# Antibody variants against the Coxiella burnetii IS110 family transposase

Target, the IS110 family transposase: MDPPLKDGVIMRQHRISIFKKRRRSMKDIKILGVDIAKDVFQLCGIDEWGEVIYTRRVKRAQYVSTVASLKVGCVVMEACGGANHWYRTFMGMGIPTQLISPQHVKPYVKSNKNDRNDAQAIAEAASRASMRF

Starting antibody Fv, numbered sequentially along each chain: VH: EVQLVQSGAEVKKPGSSVKVSCKASGGSISNSVISWVRQAPGQGLEWMGGIIPIPGITNYAQKFQGRVTITADESTSTAYMELSSLRSEDTAVYYCARHSYDRSDPSGGDASWGQGTLVTVSS VL: NFMLTQPHSVSESPGKTVTISCTRSSGDIDLLYVYWYQQRPGSAPTTVIYRDDERPSGVPDRFSGSIDSSSNSASLTISGLKTEDEADYYCQSVEDGKLRFVFGGGTKLTVL

Every structure and binding outcome here comes from computation, with no experimental measurement behind it.

## Round 1: heavy Tyr101Phe, light Tyr33Glu

The sequence containing heavy Tyr101Phe and light Tyr33Glu is predicted to bind far more loosely than the starting design, which remains the parent. In the parent, heavy Tyr101 rests on target Ala68, Met93 and Ile95, while light Tyr33 lies against target Lys71. The variant has no reliable pose, and either swap could be responsible.

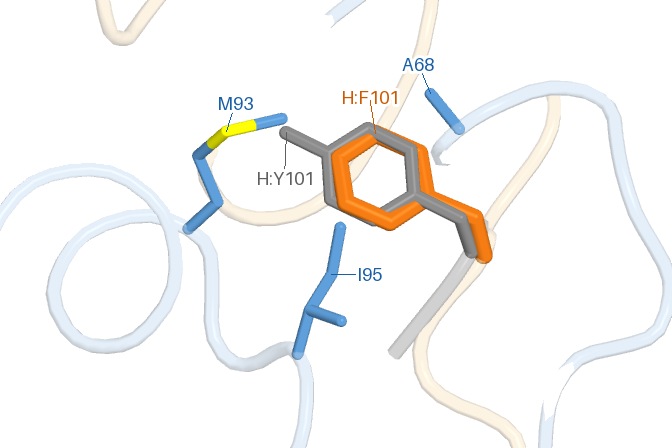
Heavy Tyr101Phe overlaid on the parent's pose near target Ala68, Met93 and Ile95, with the old side chain gray, the new orange and target residues blue. Here and below, any dashes link polar atoms that lie close in one sampled model; the description keeps to bonds found in a majority of the models.

## Round 2: heavy Ile57Leu, light Asp96Leu

The binder is altered by heavy Ile57Leu and light Asp96Leu, and its predicted grip loosens sharply. The parent's heavy Ile57 touches target Val64, and its light Asp96, in CDR-L3, hydrogen-bonds to target Tyr54 and forms a salt bridge with target Arg56. Leucine can make neither polar interaction, a plausible cause, though the heavy swap may contribute.

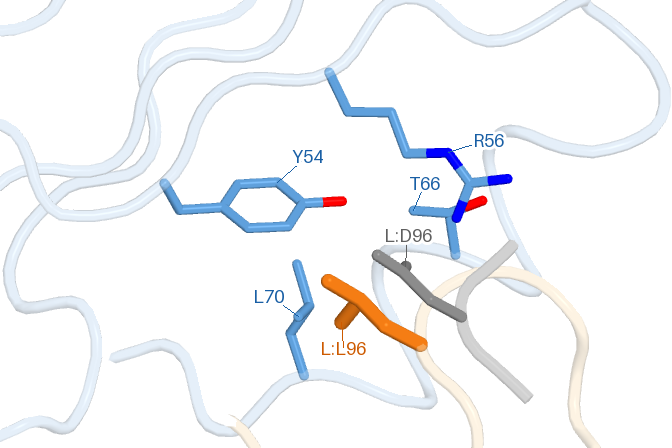
Light Asp96Leu with target Tyr54, Arg56, Thr66 and Leu70.

## Round 3: light Tyr33Lys, light Asp96Arg

Once light Tyr33Lys and Asp96Arg are in place, the binder is expected to hold much more loosely. Both put positive charge where the parent meets a positive target residue, Lys71 and Arg56 respectively. Repulsion is a reasonable guess, but there is no dependable pose to check it against.

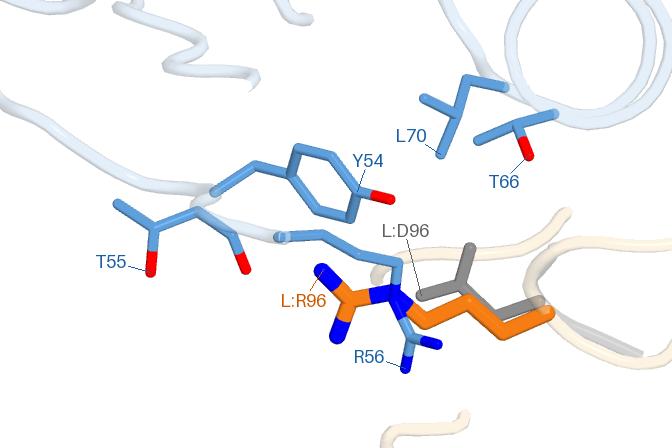
Light Asp96Arg overlaid on the parent's pose near target Tyr54 and Arg56.

## Round 4: heavy Ile52Val, heavy Pro106Gly

The sequence containing heavy Ile52Val and Pro106Gly is predicted to bind more tightly and becomes the parent. In CDR-H2, Ile52 sits against target Ser65, whereas the smaller valine only grazes target Met93. Heavy position 106, in CDR-H3, makes no lasting contact before or after.

The pose shifts, separating heavy Ile54 from target Met93, heavy Pro55 from target Val64, and light Leu31 from target Tyr54. Those losses don't explain the gain. A smaller side chain or a more flexible loop may let the antibody settle differently.

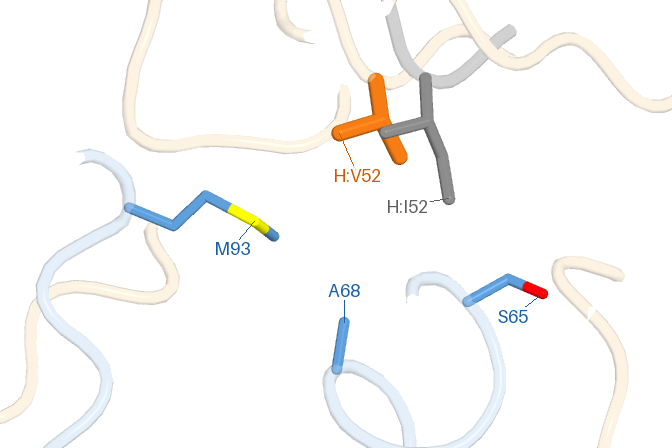
Heavy Ile52Val with target Ser65, Ala68 and Met93.

## Round 5: light Leu31Tyr, light Tyr33His

Light Leu31Tyr and Tyr33His alter CDR-L1, and the modelled grip becomes far weaker. In the parent, light Leu31 leans on target Ile29 and shares a backbone hydrogen bond with target Lys71, which light Tyr33 also touches. Tyrosine may crowd position 31, or the smaller histidine may cover the lysine poorly.

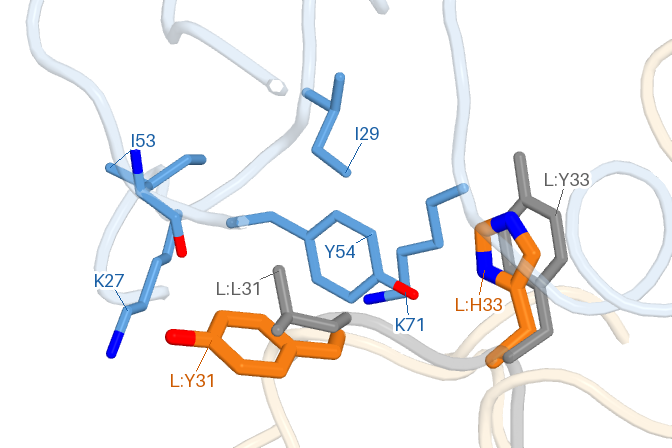
Light Leu31Tyr and Tyr33His overlaid on the parent's pose near target Ile29, Tyr54 and Lys71.

## Round 6: heavy Asp105Trp, light Asp52Gln, light Gly97Ser

With heavy Asp105Trp plus light Asp52Gln and Gly97Ser, computed binding is much looser. The parent's light Asp52, in CDR-L2, forms salt bridges with target Arg24 and Lys71, which neutral glutamine cannot do. Light Gly97 hydrogen-bonds through its backbone to target Thr66, and a side chain might disturb that geometry. Heavy Asp105 has no stable contact, although an indirect effect is possible.

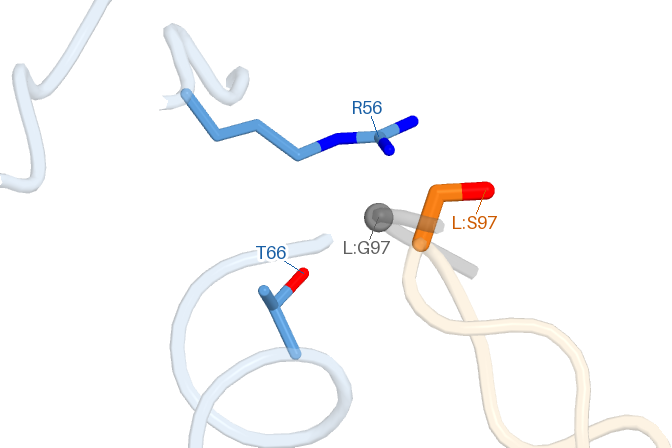
Light Gly97Ser with target Arg56 and Thr66.

## Round 7: heavy Asp102Tyr, heavy Ser104Thr, light Tyr33Asp

The sequence carrying heavy Asp102Tyr, heavy Ser104Thr and light Tyr33Asp is predicted to bind far more loosely. In the parent, heavy Asp102 just brushes target Met93 and Gly94, and heavy Ser104 has no consistent partner. Suspicion falls on light Tyr33, whose ring may offer target Lys71 a surface that a short acid cannot replace, despite the complementary charge.

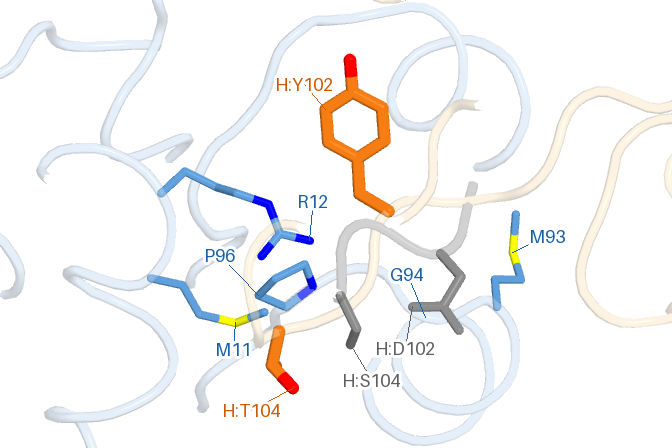
Heavy Asp102Tyr and Ser104Thr overlaid on the parent's pose near target Met93 and Gly94.

## Round 8: light Glu95Tyr, light Asp96Leu

The binder takes light Glu95Tyr and Asp96Leu, and its expected grip loosens greatly. Light Glu95 only skims target Ser69 in the parent, while light Asp96 is engaged with target Tyr54 and Arg56. Leucine at 96 now fares badly alongside different companion swaps, which strengthens the inference that the acid matters.

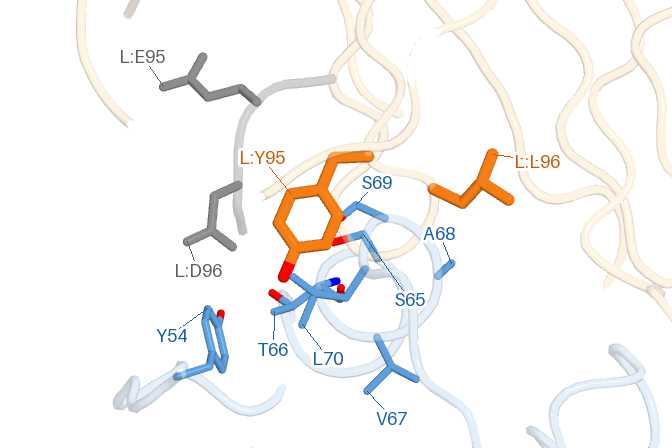
Light Asp96Leu and Glu95Tyr overlaid on the parent's pose near target Tyr54, Thr66 and Ser69.

## Round 9: heavy Ile57Glu, light Tyr33Asp, light Asp53Glu

Once heavy Ile57Glu, light Tyr33Asp and light Asp53Glu go in, predicted binding is far looser. Heavy Ile57 gives target Val64 a hydrophobic partner, a role that charged glutamate probably fills poorly. The ring beside target Lys71 is also gone again. Light Asp53 only grazes target Arg24 in the parent, making that conservative swap the least obvious cause.

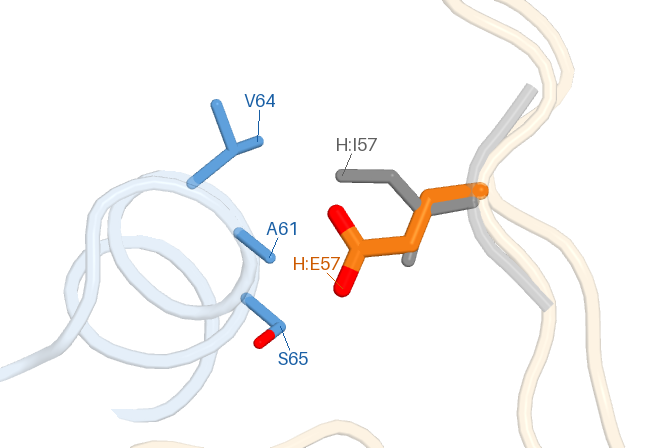
Heavy Ile57Glu overlaid on the parent's pose near target Ala61, Val64 and Ser65.

## Round 10: light Asp30Gly, light Asp96Glu

The sequence containing light Asp30Gly and Asp96Glu is computed to bind more tightly and becomes the parent. Light Gly30 gives up the aspartate's contact with target Lys27 but keeps the backbone hydrogen bond to target Lys71.

Light Glu96 retains the hydrogen bond and packing with target Tyr54 and the salt bridge with target Arg56, losing a backbone hydrogen bond to that arginine. The longer acid may reach its partners more comfortably, but no new contact explains the gain and neither swap is tested alone.

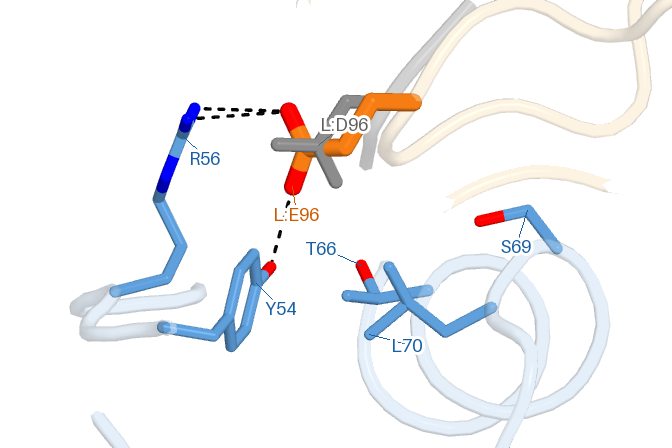
Light Asp96Glu with target Tyr54, Arg56 and Thr66.

## Round 11: heavy Ser104Lys, light Glu95Tyr, light Glu96Arg

The binder is altered by heavy Ser104Lys, light Glu95Tyr and light Glu96Arg, and its modelled grip weakens drastically. The first two positions have little or no target contact in the parent. The likeliest problem is the charge reversal at light 96, which replaces the salt-bridge partner of target Arg56 with another arginine.

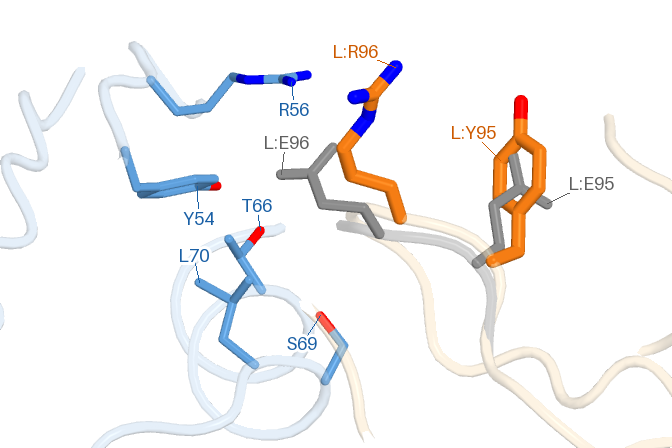
Light Glu96Arg and Glu95Tyr overlaid on the parent's pose near target Tyr54, Arg56 and Ser69.

## Round 12: heavy Asn31Asp, light Leu32Tyr

With heavy Asn31Asp and light Leu32Tyr in place, the binder is expected to hold much more loosely. The parent's light Leu32 nestles against target Ser69 and Leu70, where tyrosine may be too bulky. Heavy Asn31, in CDR-H1, lightly touches target Met93, a nonpolar neighbour that may disfavor a charge. The variant's pose is too uncertain to distinguish these explanations.

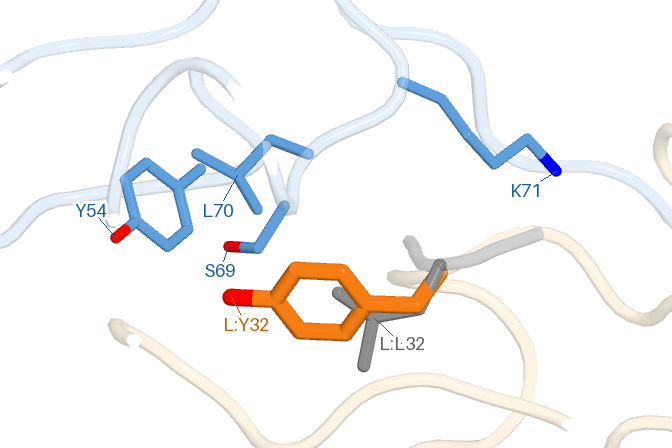
Light Leu32Tyr overlaid on the parent's pose near target Ser69, Leu70 and Lys71.

## Round 13: heavy Arg103Tyr, light Tyr33Glu, light Asp53Tyr

The sequence containing heavy Arg103Tyr, light Tyr33Glu and light Asp53Tyr is predicted to bind far more loosely. In the parent, heavy Arg103 makes only glancing contact with target Val72 and Gly73, as does light Asp53 with target Met26. Losing light Tyr33 against target Lys71 is again the main suspect, though the new tyrosines could also interfere.

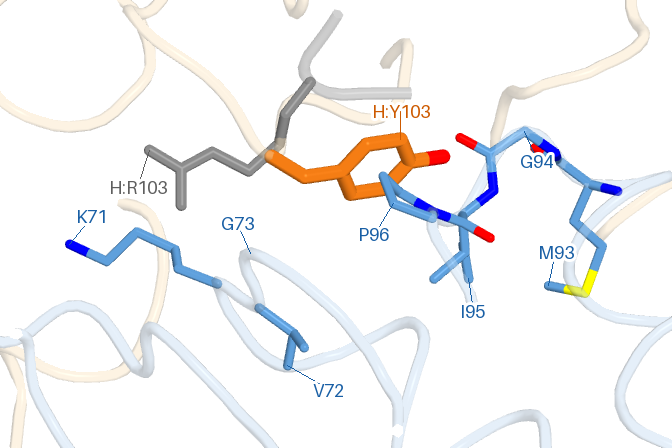
Heavy Arg103Tyr with target Lys71, Val72 and Gly73.

## Round 14: heavy Tyr101Phe, light Gly30Asp, light Lys98Ser

Heavy Tyr101Phe, light Gly30Asp and light Lys98Ser alter the binder, and its predicted grip tightens, so all three are kept. Heavy Phe101 rests on target Ala68 and Met93 just as tyrosine does. This nonpolar patch apparently needs no hydroxyl, which points to light Tyr33Glu as the trouble in round 1, albeit in a different parent.

Restored light Asp30 regains contact with target Lys27. Light Ser98 brushes target Ser65 and Ser69, whereas the lysine has no regular partner. Heavy Asn31 also settles onto target Met93. No single swap can take the credit.

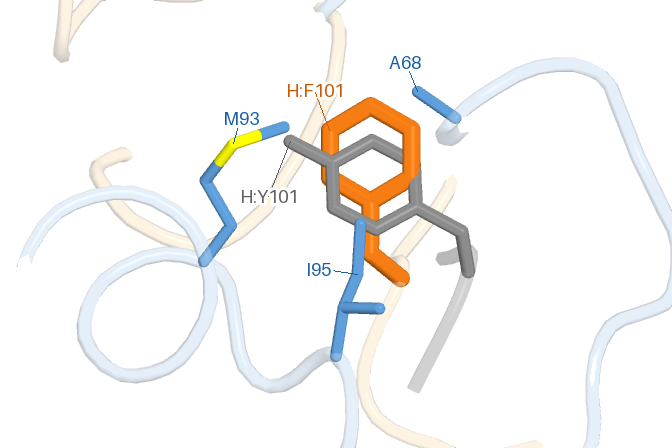
Heavy Tyr101Phe with target Ala68, Met93 and Ile95.

## What this target wants from a binder

The round 14 variant is the best overall, with far better predicted binding than the start. It carries heavy Ile52Val, Tyr101Phe and Pro106Gly, plus light Asp96Glu and Lys98Ser.

Final sequence: VH: EVQLVQSGAEVKKPGSSVKVSCKASGGSISNSVISWVRQAPGQGLEWMGGIVPIPGITNYAQKFQGRVTITADESTSTAYMELSSLRSEDTAVYYCARHSFDRSDGSGGDASWGQGTLVTVSS VL: NFMLTQPHSVSESPGKTVTISCTRSSGDIDLLYVYWYQQRPGSAPTTVIYRDDERPSGVPDRFSGSIDSSSNSASLTISGLKTEDEADYYCQSVEEGSLRFVFGGGTKLTVL

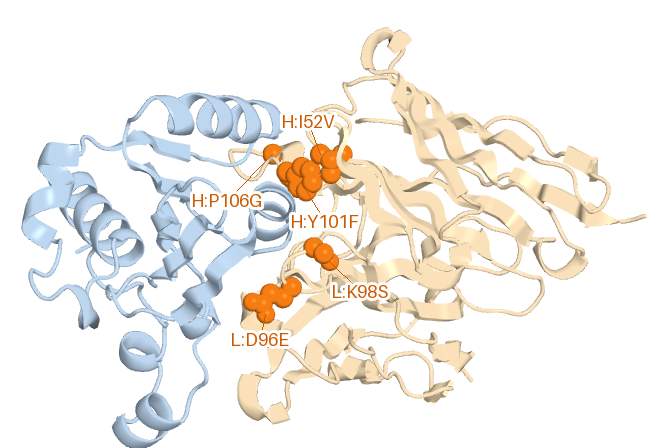
The final complex, with the target pale blue, the binder pale orange and side chains that differ from the start as orange spheres.

The predictions favor light-chain acids facing the target's basic residues: Asp28 and Asp30 at Lys27, Asp52 at Lys71, and Asp53 at Arg24. They also favor an acid at light 96, beside target Tyr54 and Arg56, although only its Tyr54 contacts are evident in the final model.

For packing, they favor an aromatic ring at heavy 101 against target Ala68 and Met93, and nonpolar heavy Pro55 and Ile57 against target Val64. Aliphatic light Leu32, Val94 and Leu99 surround target Ser69, light Leu31 meets target Ile29 and Tyr54, and light Tyr33 covers target Lys71.

The clearest things to avoid are leucine or arginine at light 96 and a charged residue or histidine in place of light Tyr33. Every such variant has much weaker predicted binding and no reliable pose, though all carry other swaps too, so these preferences remain inferences.